# A helical minibinder against a probable chorismate pyruvate-lyase

The starting design is a 63-residue helical minibinder that rests its third helix against the target, a probable chorismate pyruvate-lyase from Alteromonadaceae.

Target sequence: MQPQWCQPQDHHIGDPRLRNWLLDTGSLTERLQTHCRDFQVQVLGQRQAEISLEEIRQLSPNSKPFNLADWQVREVILWGDSQPWVFARSILPQALCSAELAGLGNQALGKLIFNDPRFVRQPFEICHISTTTTTTIAKALQLSDNRDLWGRRSVFMLDNLAMSVAEIFLPQAPAYADSQANL

Starting binder: MTRAERARERLREEAAARGESLEEWFEHQAGESPERKVLGMFFLFGPEAAEVLLEYLEEVARQ

Every structure and outcome here comes from computer prediction, and no binding has been measured.

On binder helix 3, Val38, Leu39, Phe42 and Phe43 cover a largely hydrophobic patch, formed by the target's strand residues Phe87, Ile129 and Ile168 and its helix residues Ile137, Ala140 and Leu141. Binder Leu44 lies against the target loop from Glu50 to Ser52, and the turn into helix 4 meets the target's N-terminus. Around the edge, binder Arg18, Lys37 and Glu58 form salt bridges with target Glu50, Glu75 and Lys139, respectively.

Each round makes one or more replacements in the parent, the best design so far, and is compared with it.

## Helix 3 on the hydrophobic patch

Round 1 makes the replacement F42W, which scores about level with the parent. Binder Phe42 packs against target Ile129 and Ile137, and tryptophan keeps both while also reaching Pro3. There seems to be room for a larger ring, but the added contact brings no clear benefit, and Phe42 stays.

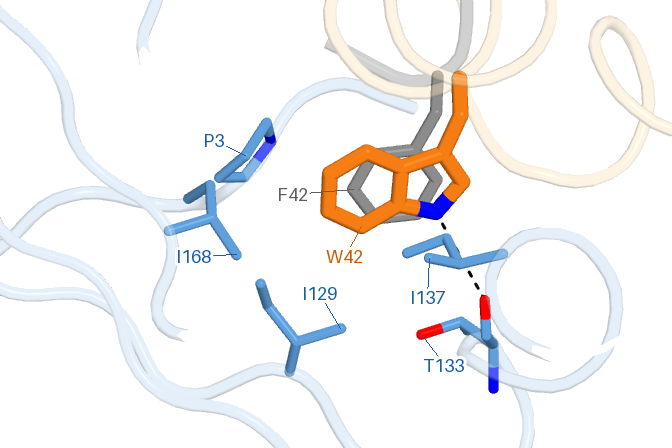
F42W beside target Pro3, Ile129, Thr133, Ile137 and Ile168, with the old side chain in gray, the new one in orange and target residues in blue. Each close-up shows one of several predicted models, with close polar atoms joined by dashes; the text counts only contacts that most of the models share.

Round 2 combines L39M/L44Y, and the score is essentially unchanged. Binder Met39 holds target Phe87 and Ile137 but lacks leucine's contact with Leu141. Binder Tyr44 keeps the packing on target Glu50, Ile51 and Ser52 and the backbone hydrogen bond to Gln2, and adds a hydrogen bond to Glu50. Elsewhere, binder Arg36 gains contacts with the target's strands, while binder Phe43 loses target Trp5 and Ala166. Gains and losses may cancel, and the pair is not kept.

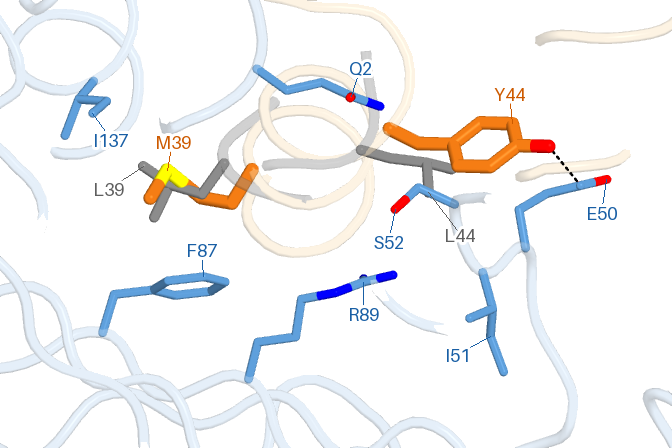
L39M/L44Y among target Gln2, Glu50, Ile51, Ser52, Phe87, Arg89 and Ile137.

In round 3, L39M alone scores above the parent. Methionine now touches the same target residues as leucine: Phe87, Ile137 and Leu141. Binder Arg36 gains packing on target Gly45 and Glu75 and a hydrogen bond to the backbone of Val73, although binder Phe43 loses target Trp5. Methionine is unbranched and flexible, so it may fill the same space while letting the helix settle more comfortably. Met39 is carried forward, and the comparison with round 2 suggests that Tyr44 offsets its benefit.

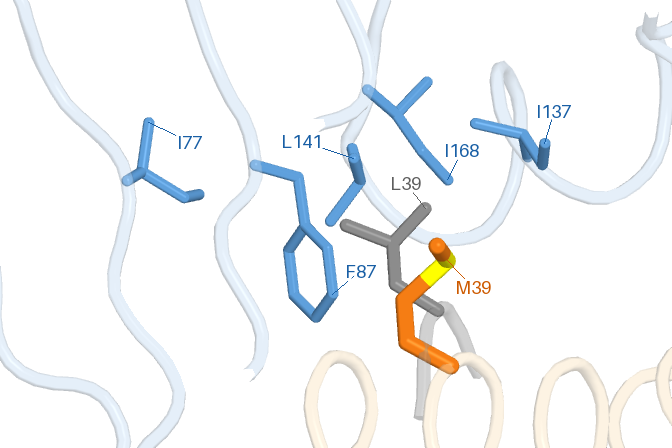
L39M with target Ile77, Phe87, Ile137, Leu141 and Ile168.

## The start of helix 4 and the length of helix 3

P47A, in round 4, scores above the parent. Both proline and alanine pack on target Thr133, but alanine also forms a backbone-to-backbone hydrogen bond with target Met1. Proline has no amide hydrogen to donate, which plausibly explains the difference.

The neighbouring bonds rearrange as well. Binder Phe45 and Gly46 give up their backbone bonds to target Met1, while binder Glu48 gains a bond to the Met1 backbone and binder Phe43 gains one to target Gln2. In the packing, binder Phe42 picks up target Thr133 and Phe43 loses target Ala166. Ala47 joins the parent.

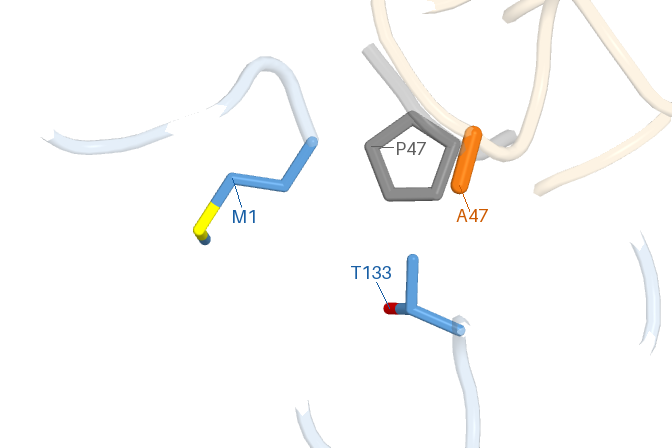
P47A next to target Met1 and Thr133.

Round 5 brings E35Q/M41F and scores above the parent. Binder Glu35 packs on target Leu141, and glutamine extends this to target Leu44. A neutral amide may sit more easily than a charged carboxylate beside these leucines. Binder position 41 has no steady target contact as either methionine or phenylalanine, and binder Glu32 loses some packing on target Arg47. Both replacements are kept, but neither is tested alone, so the credit cannot be assigned.

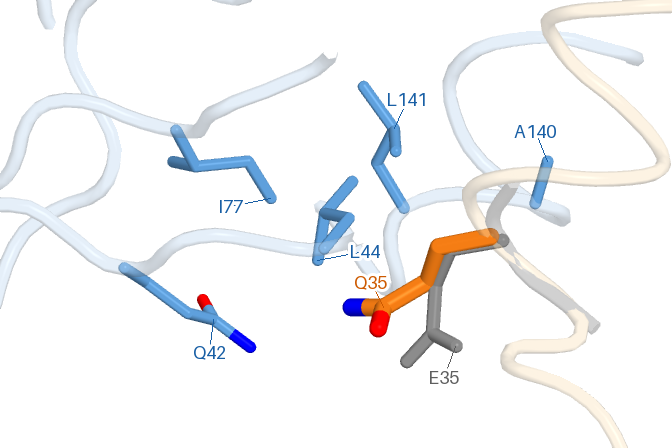
E35Q near target Gln42, Leu44, Ile77, Ala140 and Leu141.

With M39L/A47P, round 6 scores far below the parent. These replacements restore two starting residues. Binder Leu39 misses target Leu141, and binder Pro47 lacks the backbone bond to target Met1. Binder Gln35 also loses target Leu141, Arg36 loses target Gly45, and Glu32 loses its salt bridge with target Arg47. Binder Phe43 regains target Trp5 and Ala166, evidently without making up the difference. The result agrees with rounds 3 and 4, and Met39 and Ala47 remain.

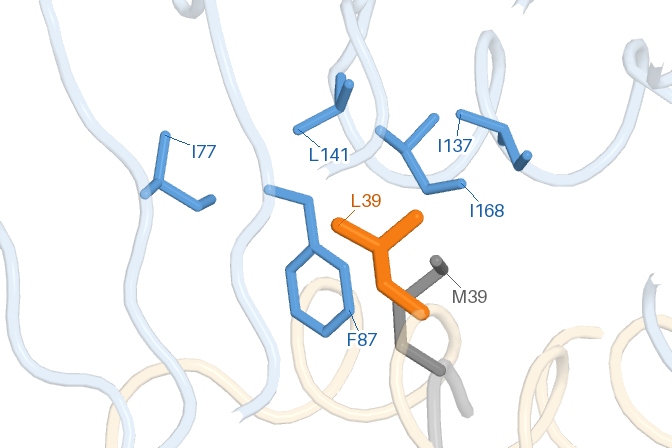
M39L with target Ile77, Phe87, Ile137, Leu141 and Ile168.

## The centre of the interface

Round 7 introduces L44N/G46L, which scores far below the parent. The variant cannot be placed on the target with confidence, so only the parent's contacts can guide an explanation. There, binder Leu44 packs along target Glu50 to Ser52, and the shorter, polar asparagine might cover that loop poorly. Binder Gly46 only grazes target Met1 and Gln2, but it lies in the turn between helices, where glycine can adopt backbone angles unfavorable for leucine. Either replacement could be responsible, and both are dropped.

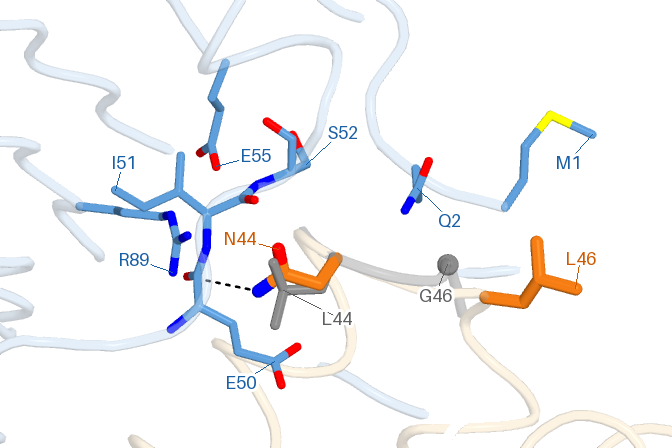
L44N/G46L with target Met1, Gln2, Glu50, Ile51, Ser52, Glu55 and Arg89.

The pair in round 8 is M39Y/F42Y, and it too falls far below the parent. No reliable binding mode emerges. In the parent, binder Met39 fits among target Phe87, Ile137 and Leu141, where a rigid ring with a hydroxyl could be hard to accommodate. Binder Phe42 lies on target Pro3, Ile129, Thr133 and Ile137, and tyrosine is a smaller change there. This round alone cannot separate the two effects, and the parent stands.

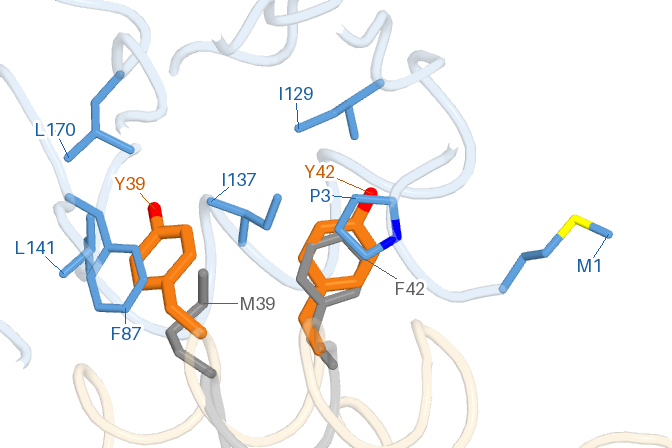
M39Y/F42Y amid target Met1, Pro3, Phe87, Ile129, Ile137, Leu141 and Leu170.

For M39S/F43Y, in round 9, the score is far below the parent's. Again the predicted placement is uncertain. Serine is probably too small and polar to fill the space of binder Met39. Binder Phe43 packs on target Pro3, Phe87, Arg89 and Ile168, where an added hydroxyl might be crowded or buried without a partner. These remain possibilities, and neither replacement is retained.

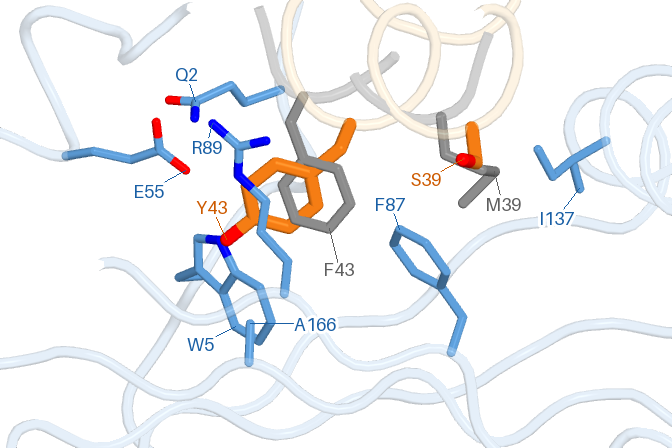
M39S/F43Y with target Gln2, Trp5, Glu55, Phe87, Arg89, Ile137 and Ala166.

## The rim and the turn after helix 3

Round 10 tests E32Y, which scores below the parent. Binder Glu32, in the loop before helix 3, forms a salt bridge with target Arg47, whereas tyrosine finds no lasting contact. Losing the charge pair is the likely cost, so Glu32 stays.

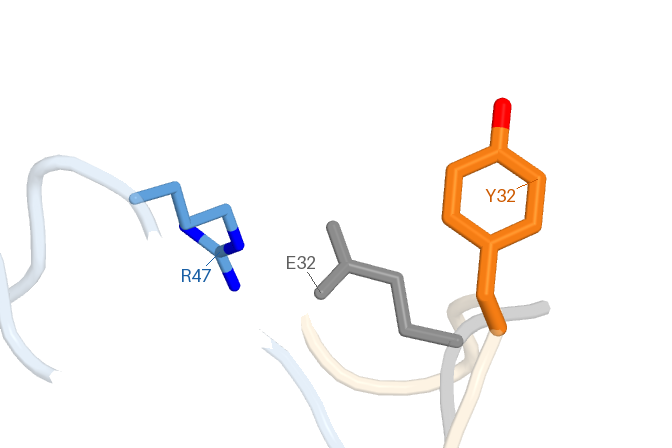
E32Y and target Arg47.

W25Y follows in round 11 and comes out below the parent. Binder Trp25, on helix 2, has no steady contact with the target. Tyrosine just brushes target Glu50, and binder Glu32 gains packing on target Arg47. These contacts do not explain the drop, though tryptophan may help support the binder's own fold. Trp25 is retained.

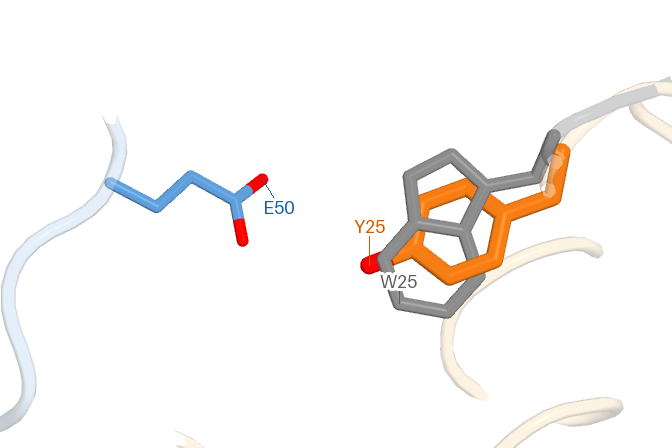
W25Y and target Glu50.

In round 12, F43Q/G46K scores far below the parent. The prediction gives no dependable arrangement of the complex. Glutamine removes the ring that binder Phe43 sets against target Phe87, Arg89 and Ile168, while lysine puts a long, charged side chain in the glycine turn. Either could disturb the fit, and both are discarded. Positions 43 and 46 change only alongside other replacements, so their individual importance remains an inference.

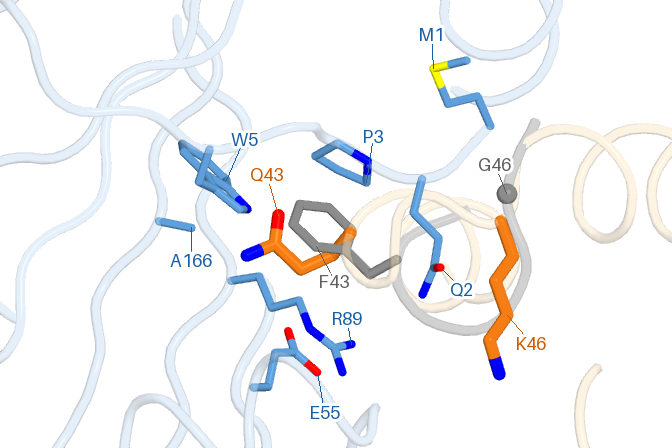
F43Q/G46K, laid onto the parent's pose, with target Met1, Gln2, Pro3, Trp5, Glu55, Arg89 and Ala166.

Round 13 pairs R6E/F42Y and scores above the parent. Binder position 6, on helix 1, makes no steady target contact before or after. Binder Tyr42 keeps phenylalanine's packing on target Pro3, Ile129, Thr133 and Ile137 and adds Gln2. Its hydroxyl may suit the polar edge of the patch, although an effect of Glu6 on the binder's charge or fold cannot be excluded. Both are carried forward. Since Tyr42 is tolerated here, Tyr39 becomes the likelier cause of the drop in round 8.

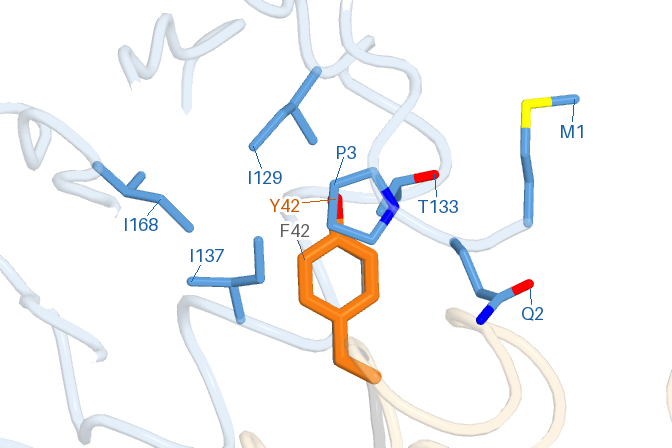
F42Y with target Met1, Gln2, Pro3, Ile129, Thr133, Ile137 and Ile168.

S33N, in round 14, scores about the same as the parent. Serine and asparagine both make only glancing contact with target Leu44 from this binder loop. Binder Glu32 gains packing on target Arg47, but binder Lys37 also comes close to that arginine, bringing like charges together. With no net advantage, Ser33 stays.

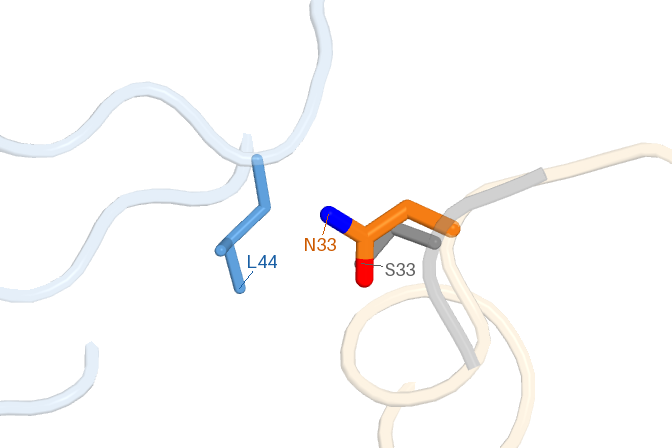
S33N beside target Leu44.

Round 15 makes E20M/F45V, and the variant scores below the parent. Binder position 20 has no steady target contact with either side chain. Binder Phe45 lightly touches target Gln2 and Glu50, and valine retains only the touch on Gln2. Binder Arg36 loses its packing on target Arg47, and binder Glu51 loses its salt bridge with target Lys139. Valine, smaller and less suited to a helix, may shift the end of helix 3, but the two replacements are not separated. Neither is kept.

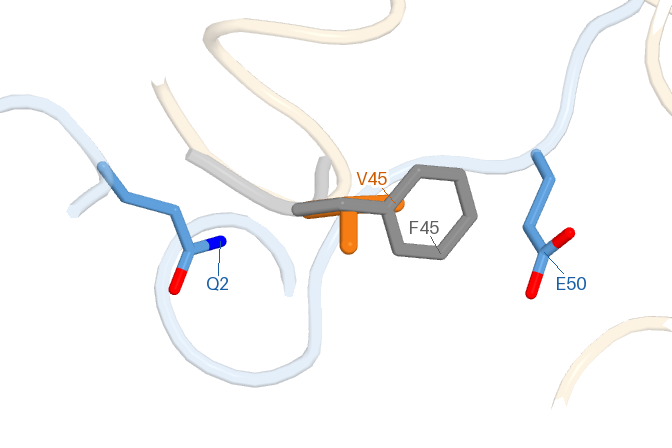
F45V near target Gln2 and Glu50.

## The interface as a whole

The best design is that of round 13, carrying R6E/E35Q/L39M/M41F/F42Y/P47A. It scores far above the starting design, and its interface is predicted with confidence.

Final binder: MTRAEEARERLREEAAARGESLEEWFEHQAGESPQRKVMGFYFLFGAEAAEVLLEYLEEVARQ

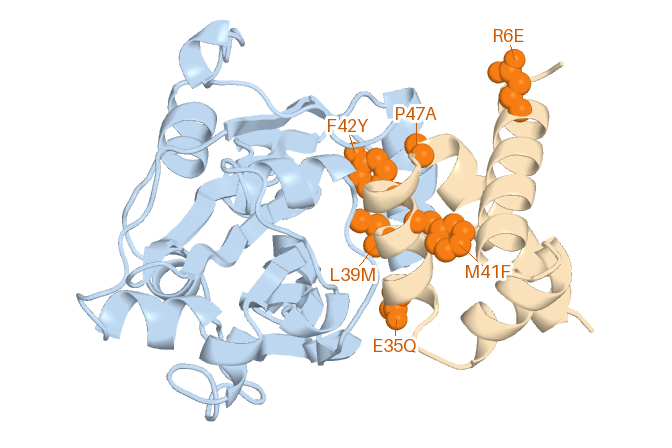
The whole final complex, with the target in pale blue, the binder in pale orange and the side chains that differ from the start as orange spheres.

The predictions favor a binder whose helix 3 fills the target's hydrophobic patch. Binder position 39 does best with flexible methionine against target Phe87, Ile137 and Leu141. Position 42 accepts several aromatic rings over target Ile129 and Ile137, with tyrosine in the best design. Phenylalanine at 43, against target Phe87, Arg89 and Ile168, and leucine at 44, along the Glu50 loop, complete the core.

At the target's N-terminus, the predictions favor alanine over proline at binder position 47, where a free backbone amide can bond to target Met1. At the rim, they favor an acid at binder position 32 facing target Arg47. The best design also sets binder Gln35 against target Leu44 and Leu141, and pairs binder Arg18, Arg36 and Glu51 with target Glu50, Glu75 and Lys139, respectively.

The predictions argue against swapping binder Glu32 or Trp25 for tyrosine. With less certainty, because the changes come in pairs, they disfavor tyrosine or serine at 39, tyrosine or glutamine at 43, asparagine at 44, valine at 45 and a large side chain in place of Gly46.